# Side-chain changes in a minibinder against a MipA/OmpV family protein

A surface made largely of β-strands poses a problem of fit for a helical binder. At this site on a MipA/OmpV family protein from Psychromonadaceae, aromatic and aliphatic side chains spread across the strands, with polar and charged groups around the edges. A 71-residue minibinder has to meet both kinds of chemistry with two helices and its terminal loops.

Target sequence: MNMKHLLVLALASSLPATAMAAGDTEIGAGVQMRSTAYRNYDDSARAIPIIKFDTEWFYAGGGEIGFKALDKGPHRIGIFLSASEEEWDGSDNDQAEFDGFEDKDQAYHLGASYRFKAKWGVVKAQYFTDISDEHEGNGATLSYAYPWMINDKLFIVPSVRVKYMDEDYANYYYGISNRDAATSAAVSAYDTGSATNFSVGVMAGYEVMEHWKLYAGVTYTSLDDDLEESPLLDDDNETSGLLGVAYKF

Starting binder sequence: MKFPRDSLEKALDALSELLEVAEREARRYADSPELSPEESALAREASSYAIRHFGEALVFFADLFDAMSSR

Every verdict on binding comes from a predicted interface, so structures and outcomes alike are computed, not measured. Each design makes one change to the incumbent, the best binder so far, and is compared with it.

## 1. p.Ala46Gly

With p.Ala46Gly, predicted affinity increases greatly, and the design becomes the incumbent. This helix 2 position keeps its backbone hydrogen bond to target Tyr146. The gains lie elsewhere: binder Leu8 adds a backbone hydrogen bond to target Tyr220, while binder Phe65 and Ser69 meet target Ser222 and Asp224, respectively. The binder may settle differently, but the local contacts do not explain why.

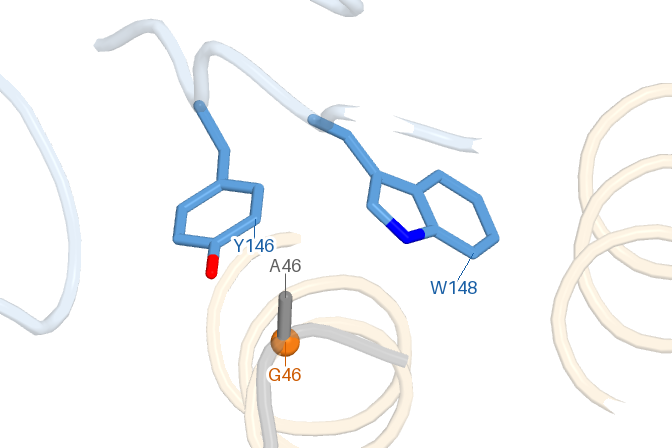
The p.Ala46Gly change, with the old residue in gray, the new one in orange, and target Tyr146 and Trp148 in blue. Here and below, any dashes link polar atoms that lie close in one sampled model; the text counts only contacts that most of the models share.

## 2. p.Ser7Asp

The p.Ser7Asp design ranks far lower than the incumbent. Binder Ser7, in helix 1, hydrogen-bonds to target Tyr220, Asp236 and Asn237, whereas the aspartate variant cannot be placed reliably. A carboxylate cannot donate hydrogen bonds as a hydroxyl does, and it is probably repelled by Asp236.

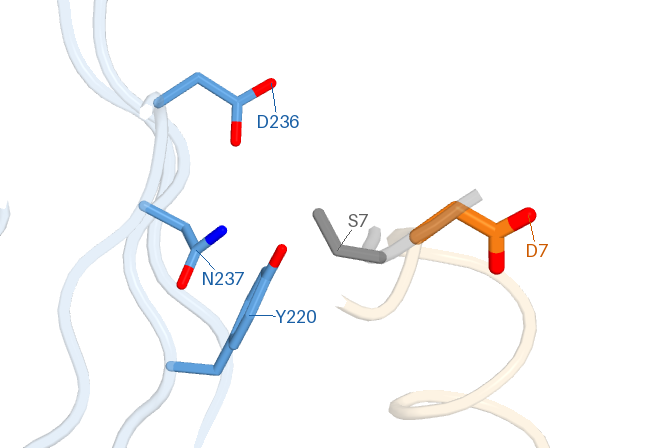
The p.Ser7Asp change beside target Tyr220, Asp236 and Asn237.

## 3. p.Ala57Tyr

Predicted affinity decreases sharply with p.Ala57Tyr. In the incumbent, the methyl group of this helix 2 alanine rests against target Tyr144. With tyrosine, the modelled binding arrangement is uncertain. The helix likely passes too close to the strand here to accommodate a phenol ring.

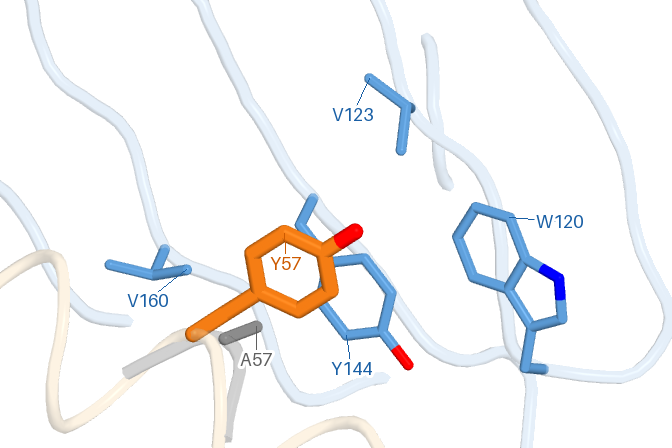
The p.Ala57Tyr variant overlaid on the earlier pose, with target Trp120, Val123, Tyr144 and Val160.

## 4. p.Phe54Tyr

The design carrying p.Phe54Tyr underperforms in silico by a wide margin. Binder Phe54, in helix 2, lies against target Tyr144, Pro158 and Ser159, and no dependable complex emerges once it becomes tyrosine. The only addition is a hydroxyl, which may be costly to bury in these mostly nonpolar surroundings.

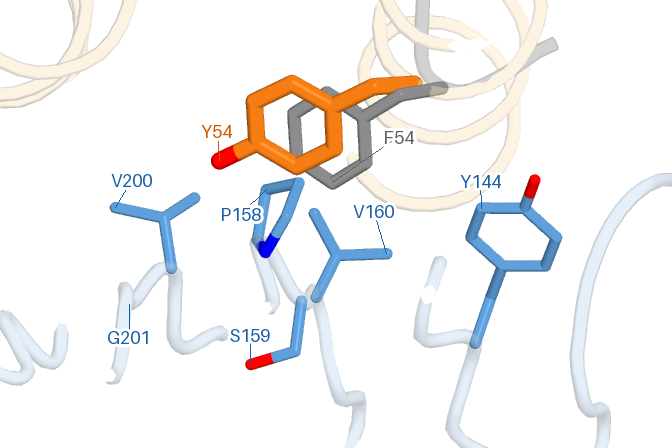
The p.Phe54Tyr change among target Tyr144, Pro158, Ser159 and Val160.

## 5. p.Ser70Asp

With p.Ser70Asp, the binder ranks much lower. Its Ser70, in the C-terminal loop, makes backbone hydrogen bonds with target Asp224 and Asp225 and also hydrogen-bonds to target Asp226. The new aspartate holds no consistent contact, and binder Phe65 and Ser69 let go of target Ser222 and Asp224. Charge repulsion plausibly drives the tail away from this acidic stretch.

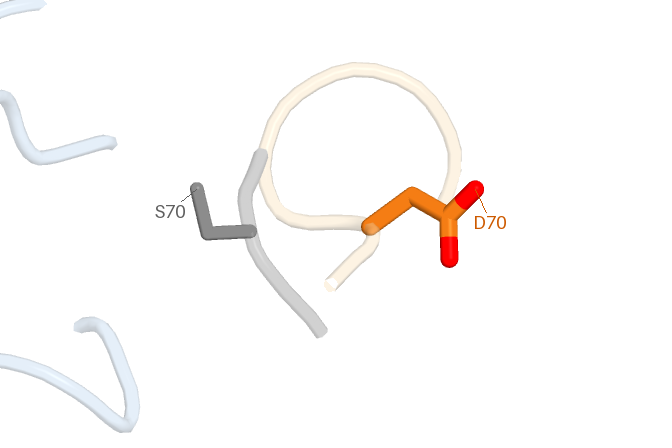
The p.Ser70Asp change, with the old binder overlaid on the new pose and no target residue near enough to draw.

## 6. p.Gly46Arg

The p.Gly46Arg design outperforms the incumbent in silico and replaces it, so arginine is carried forward. The backbone hydrogen bond to target Tyr146 persists, and the new side chain reaches target Met149. Arginine's long, flexible stem may supply packing that neither glycine nor alanine can offer. It forms no salt bridge with the target in the model.

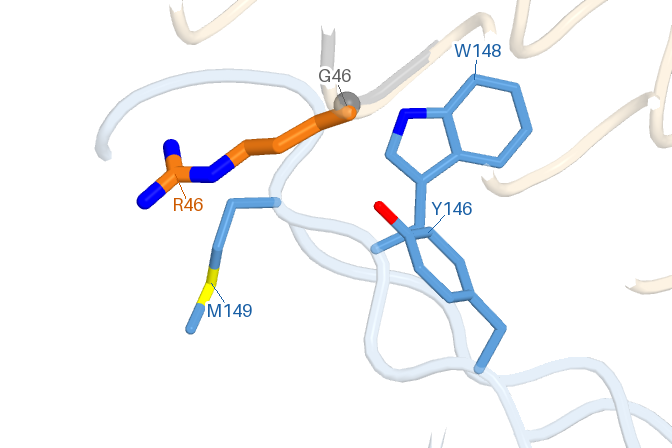
The p.Gly46Arg change with target Tyr146, Trp148 and Met149.

## 7. p.Glu25Lys

A large decrease in predicted affinity follows p.Glu25Lys. Binder Glu25, in helix 1, leans on target Ile150, while the lysine variant has no trustworthy placement. That nonpolar contact does not explain so strong a response, although reversing the charge could disturb interactions within the binder itself.

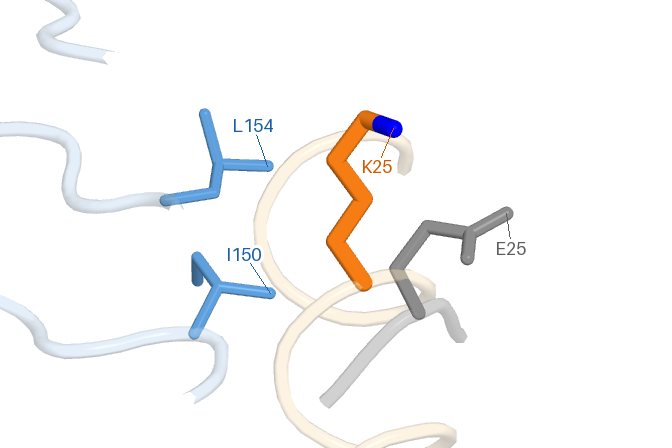
The p.Glu25Lys variant superimposed on the earlier pose, near target Ile150 and Leu154.

## 8. p.His53Asn

The p.His53Asn design ranks about level with the incumbent, which stays in place. Binder His53, in helix 2, sits against target Trp120, whereas the smaller asparagine only grazes target Trp120 and Tyr144. Close packing by the imidazole ring therefore seems to contribute little.

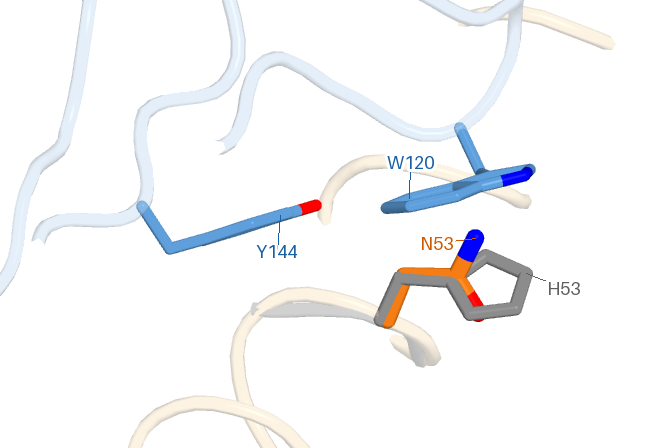
The p.His53Asn change next to target Trp120 and Tyr144.

## 9. p.Tyr29Lys

With p.Tyr29Lys, the design heavily underperforms in silico. Binder Tyr29, in helix 1, covers target Asn151 at the end of a strand. With lysine there, the prediction does not settle on a convincing complex. A flexible, charged chain is probably a poor substitute for the broad face of the ring.

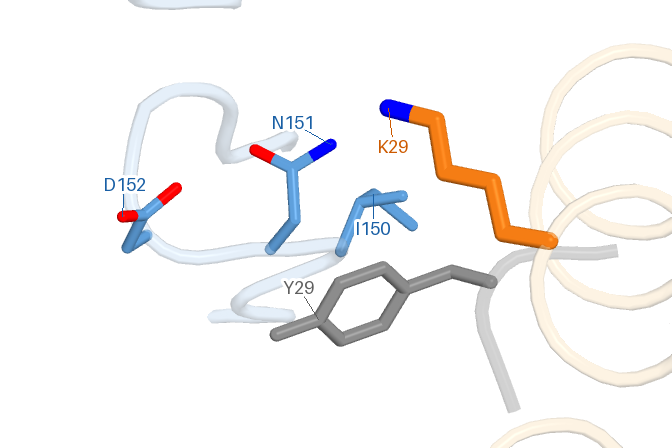
The p.Tyr29Lys change alongside target Ile150, Asn151 and Asp152.

## 10. p.Phe54Tyr

Made this time on the Arg46 incumbent, p.Phe54Tyr ranks far lower. Phenylalanine contacts target Tyr144, Pro158, Ser159 and Val160, of which tyrosine retains only Pro158 and Ser159. Binder Arg5 also loses hydrogen bonds to target Ser222 and the Leu223 backbone, and binder Ser7 loses its bond to target Asn237. Making room for the hydroxyl may shift the ring and, with it, the binder.

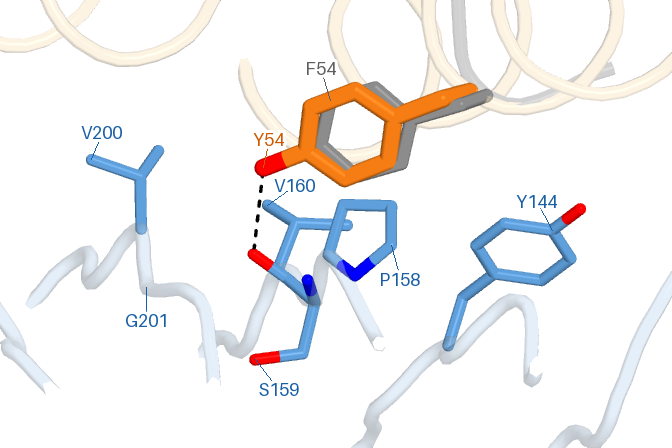
The p.Phe54Tyr change with target Tyr144, Pro158, Ser159, Val160, Val200 and Gly201.

## 11. p.Ala57Gly

Predicted affinity decreases steeply with p.Ala57Gly. Alanine's packing against target Tyr144 dwindles to a glancing touch. Binder Ser7 loses its hydrogen bond to target Asn237, and binder Arg46 parts from target Tyr146 and Met149. Together with the tyrosine result, this suggests that a methyl group suits the available space. Glycine may also loosen the helix.

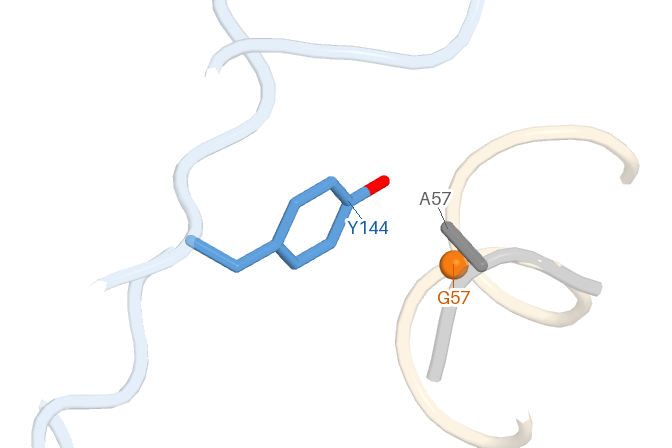
The p.Ala57Gly change at target Tyr144, with the old binder superimposed on the new pose.

## 12. p.Arg46Ile

The p.Arg46Ile design ranks far below the incumbent. Arginine offers a backbone hydrogen bond to target Tyr146 and packing against target Met149, while the isoleucine variant's position on the target is unresolved. Since both glycine and arginine rank above alanine, size alone is not the explanation. Branching close to the backbone may crowd the approach to Tyr146.

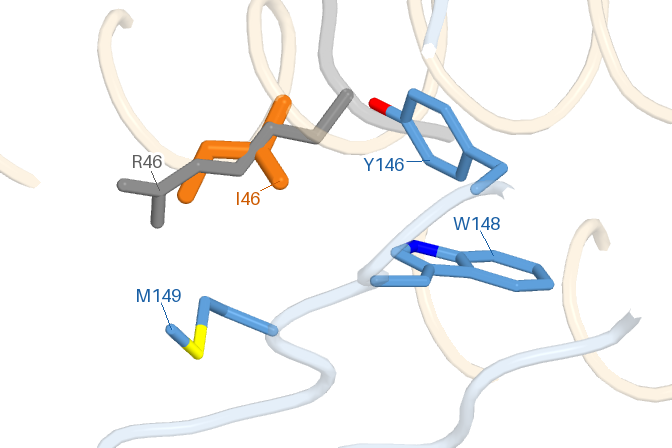
The p.Arg46Ile variant overlaid on the earlier pose, with target Tyr146, Trp148 and Met149.

## 13. p.Leu8Trp

With p.Leu8Trp, predicted affinity decreases greatly. Binder Leu8, in helix 1, nestles among target Phe198, Tyr220 and Ser222 and makes a backbone hydrogen bond to Tyr220. Tryptophan instead touches target Phe198 and Val200. Binder Arg5 meanwhile loses its hydrogen bonds to target Ser222 and Leu223 and its salt bridge to target Asp225. The bulky indole appears to displace the binder's N-terminal end.

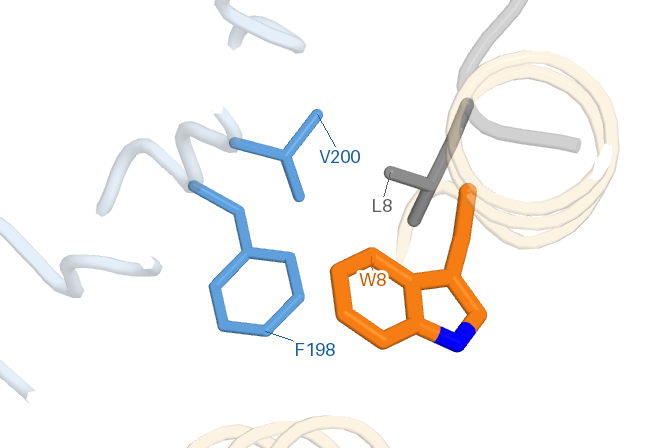
The p.Leu8Trp change near target Phe198 and Val200, with the old binder overlaid on the new pose.

## 14. p.Phe54Thr

The p.Phe54Thr design underperforms in silico. Of the ring's target partners, threonine keeps only Pro158. Binder Ile51 gains contact with target Trp148, but binder Arg5 loses hydrogen bonds to target Ser222 and Leu223 and a salt bridge to target Glu228. Threonine probably leaves the patch underfilled, which seems less costly than accommodating tyrosine.

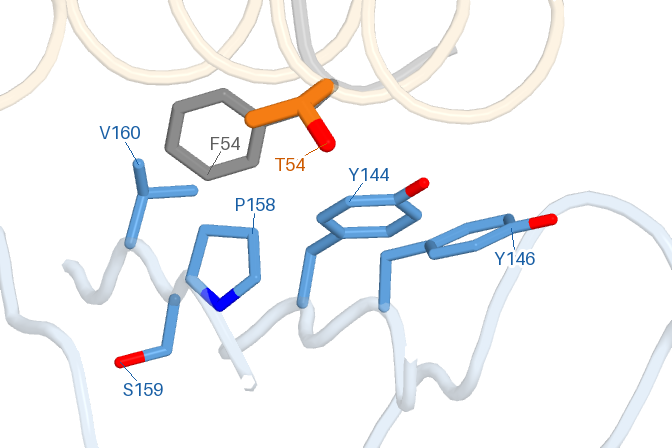
The p.Phe54Thr change among target Tyr144, Tyr146, Pro158, Ser159 and Val160.

## 15. p.Leu64Pro

The binder ranks much lower with p.Leu64Pro. Its Leu64, late in helix 2, meets target Val162, and the proline variant yields no reliable complex. Proline shortens the hydrophobic reach and lacks the amide hydrogen that a helix normally uses, so either effect could be responsible.

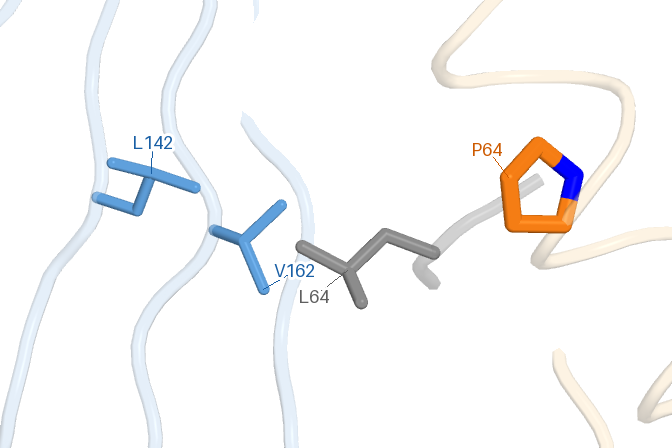
The p.Leu64Pro change beside target Leu142 and Val162.

## 16. p.Tyr29Asp

For p.Tyr29Asp, the decrease in predicted affinity is large. The ring that rests on target Asn151 is gone, and the variant's placement is doubtful. Repulsion from nearby target Asp152 is possible, but positively charged lysine also ranks far lower, so loss of the aromatic surface is the simpler inference.

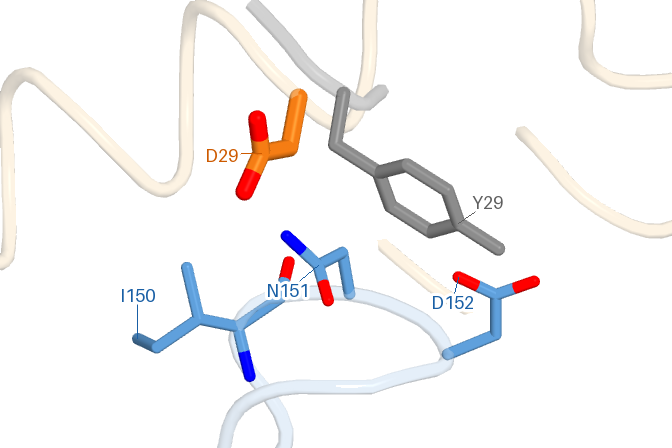
The p.Tyr29Asp variant superimposed on the earlier pose, with target Ile150, Asn151 and Asp152.

## 17. p.Leu64Gln

The p.Leu64Gln design strongly underperforms in silico. Leucine's contact with target Val162 gives way to a model too uncertain to interpret. Glutamine is comfortable in helices, so helix breaking is unlikely to explain both results at this position. The shared cause is more plausibly lost hydrophobic packing.

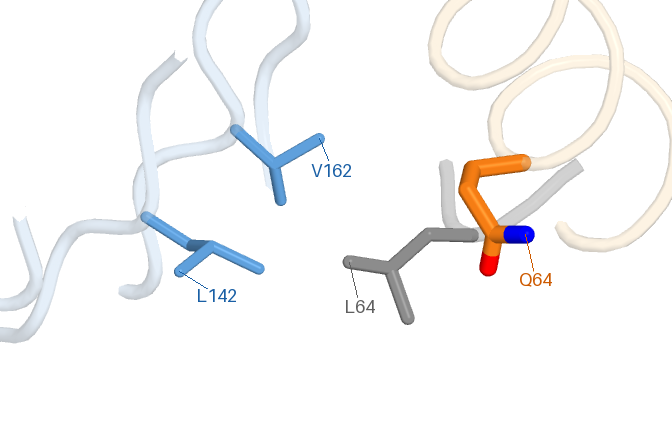
The p.Leu64Gln variant overlaid on the earlier pose, near target Leu142 and Val162.

## The best design and what the target wants

Design 6 is the best overall. It differs from the start only by p.Ala46Arg, reached by way of glycine, and it ranks far higher than the start, with a confidently predicted interface.

Final binder sequence: MKFPRDSLEKALDALSELLEVAEREARRYADSPELSPEESALARERSSYAIRHFGEALVFFADLFDAMSSR

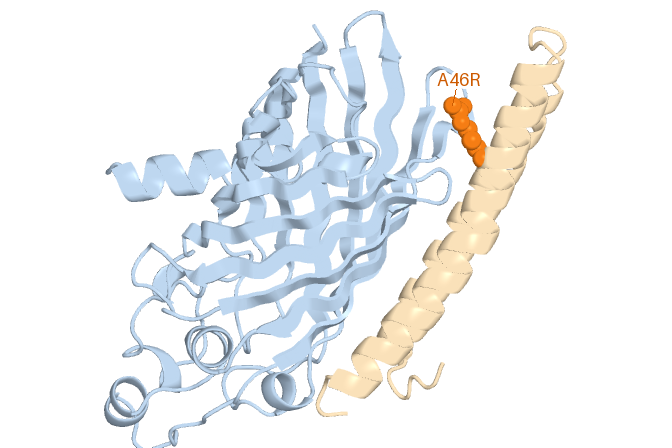
The whole final complex, with the target in pale blue, the binder in pale orange and the p.Ala46Arg side chain as orange spheres.

Across the strands, the predictions favor closely fitted nonpolar side chains on the binder: Phe54 over target Pro158 and Val160, Ala57 against target Tyr144, Leu64 on target Val162, and Leu8 beside target Phe198 and Tyr220. Binder Phe61 and Phe65 also make broad contacts, though no design tests them.

Around that core, the predictions prefer binder Tyr29 against target Asn151, and glutamate over lysine at binder position 25. Arginine ranks best at position 46, where it reaches target Met149, while position 53 accepts histidine or asparagine. The target's acidic edge is met by hydrogen bonds from binder Ser7 and Ser70 and by the positive charge of binder Arg5.

The predictions argue against aspartate facing that acidic edge, oversized rings at binder positions 8 and 57, and tyrosine or threonine at 54. They also disfavor charged replacements at 29, β-branched isoleucine at 46, glycine at 57, and proline or glutamine at 64.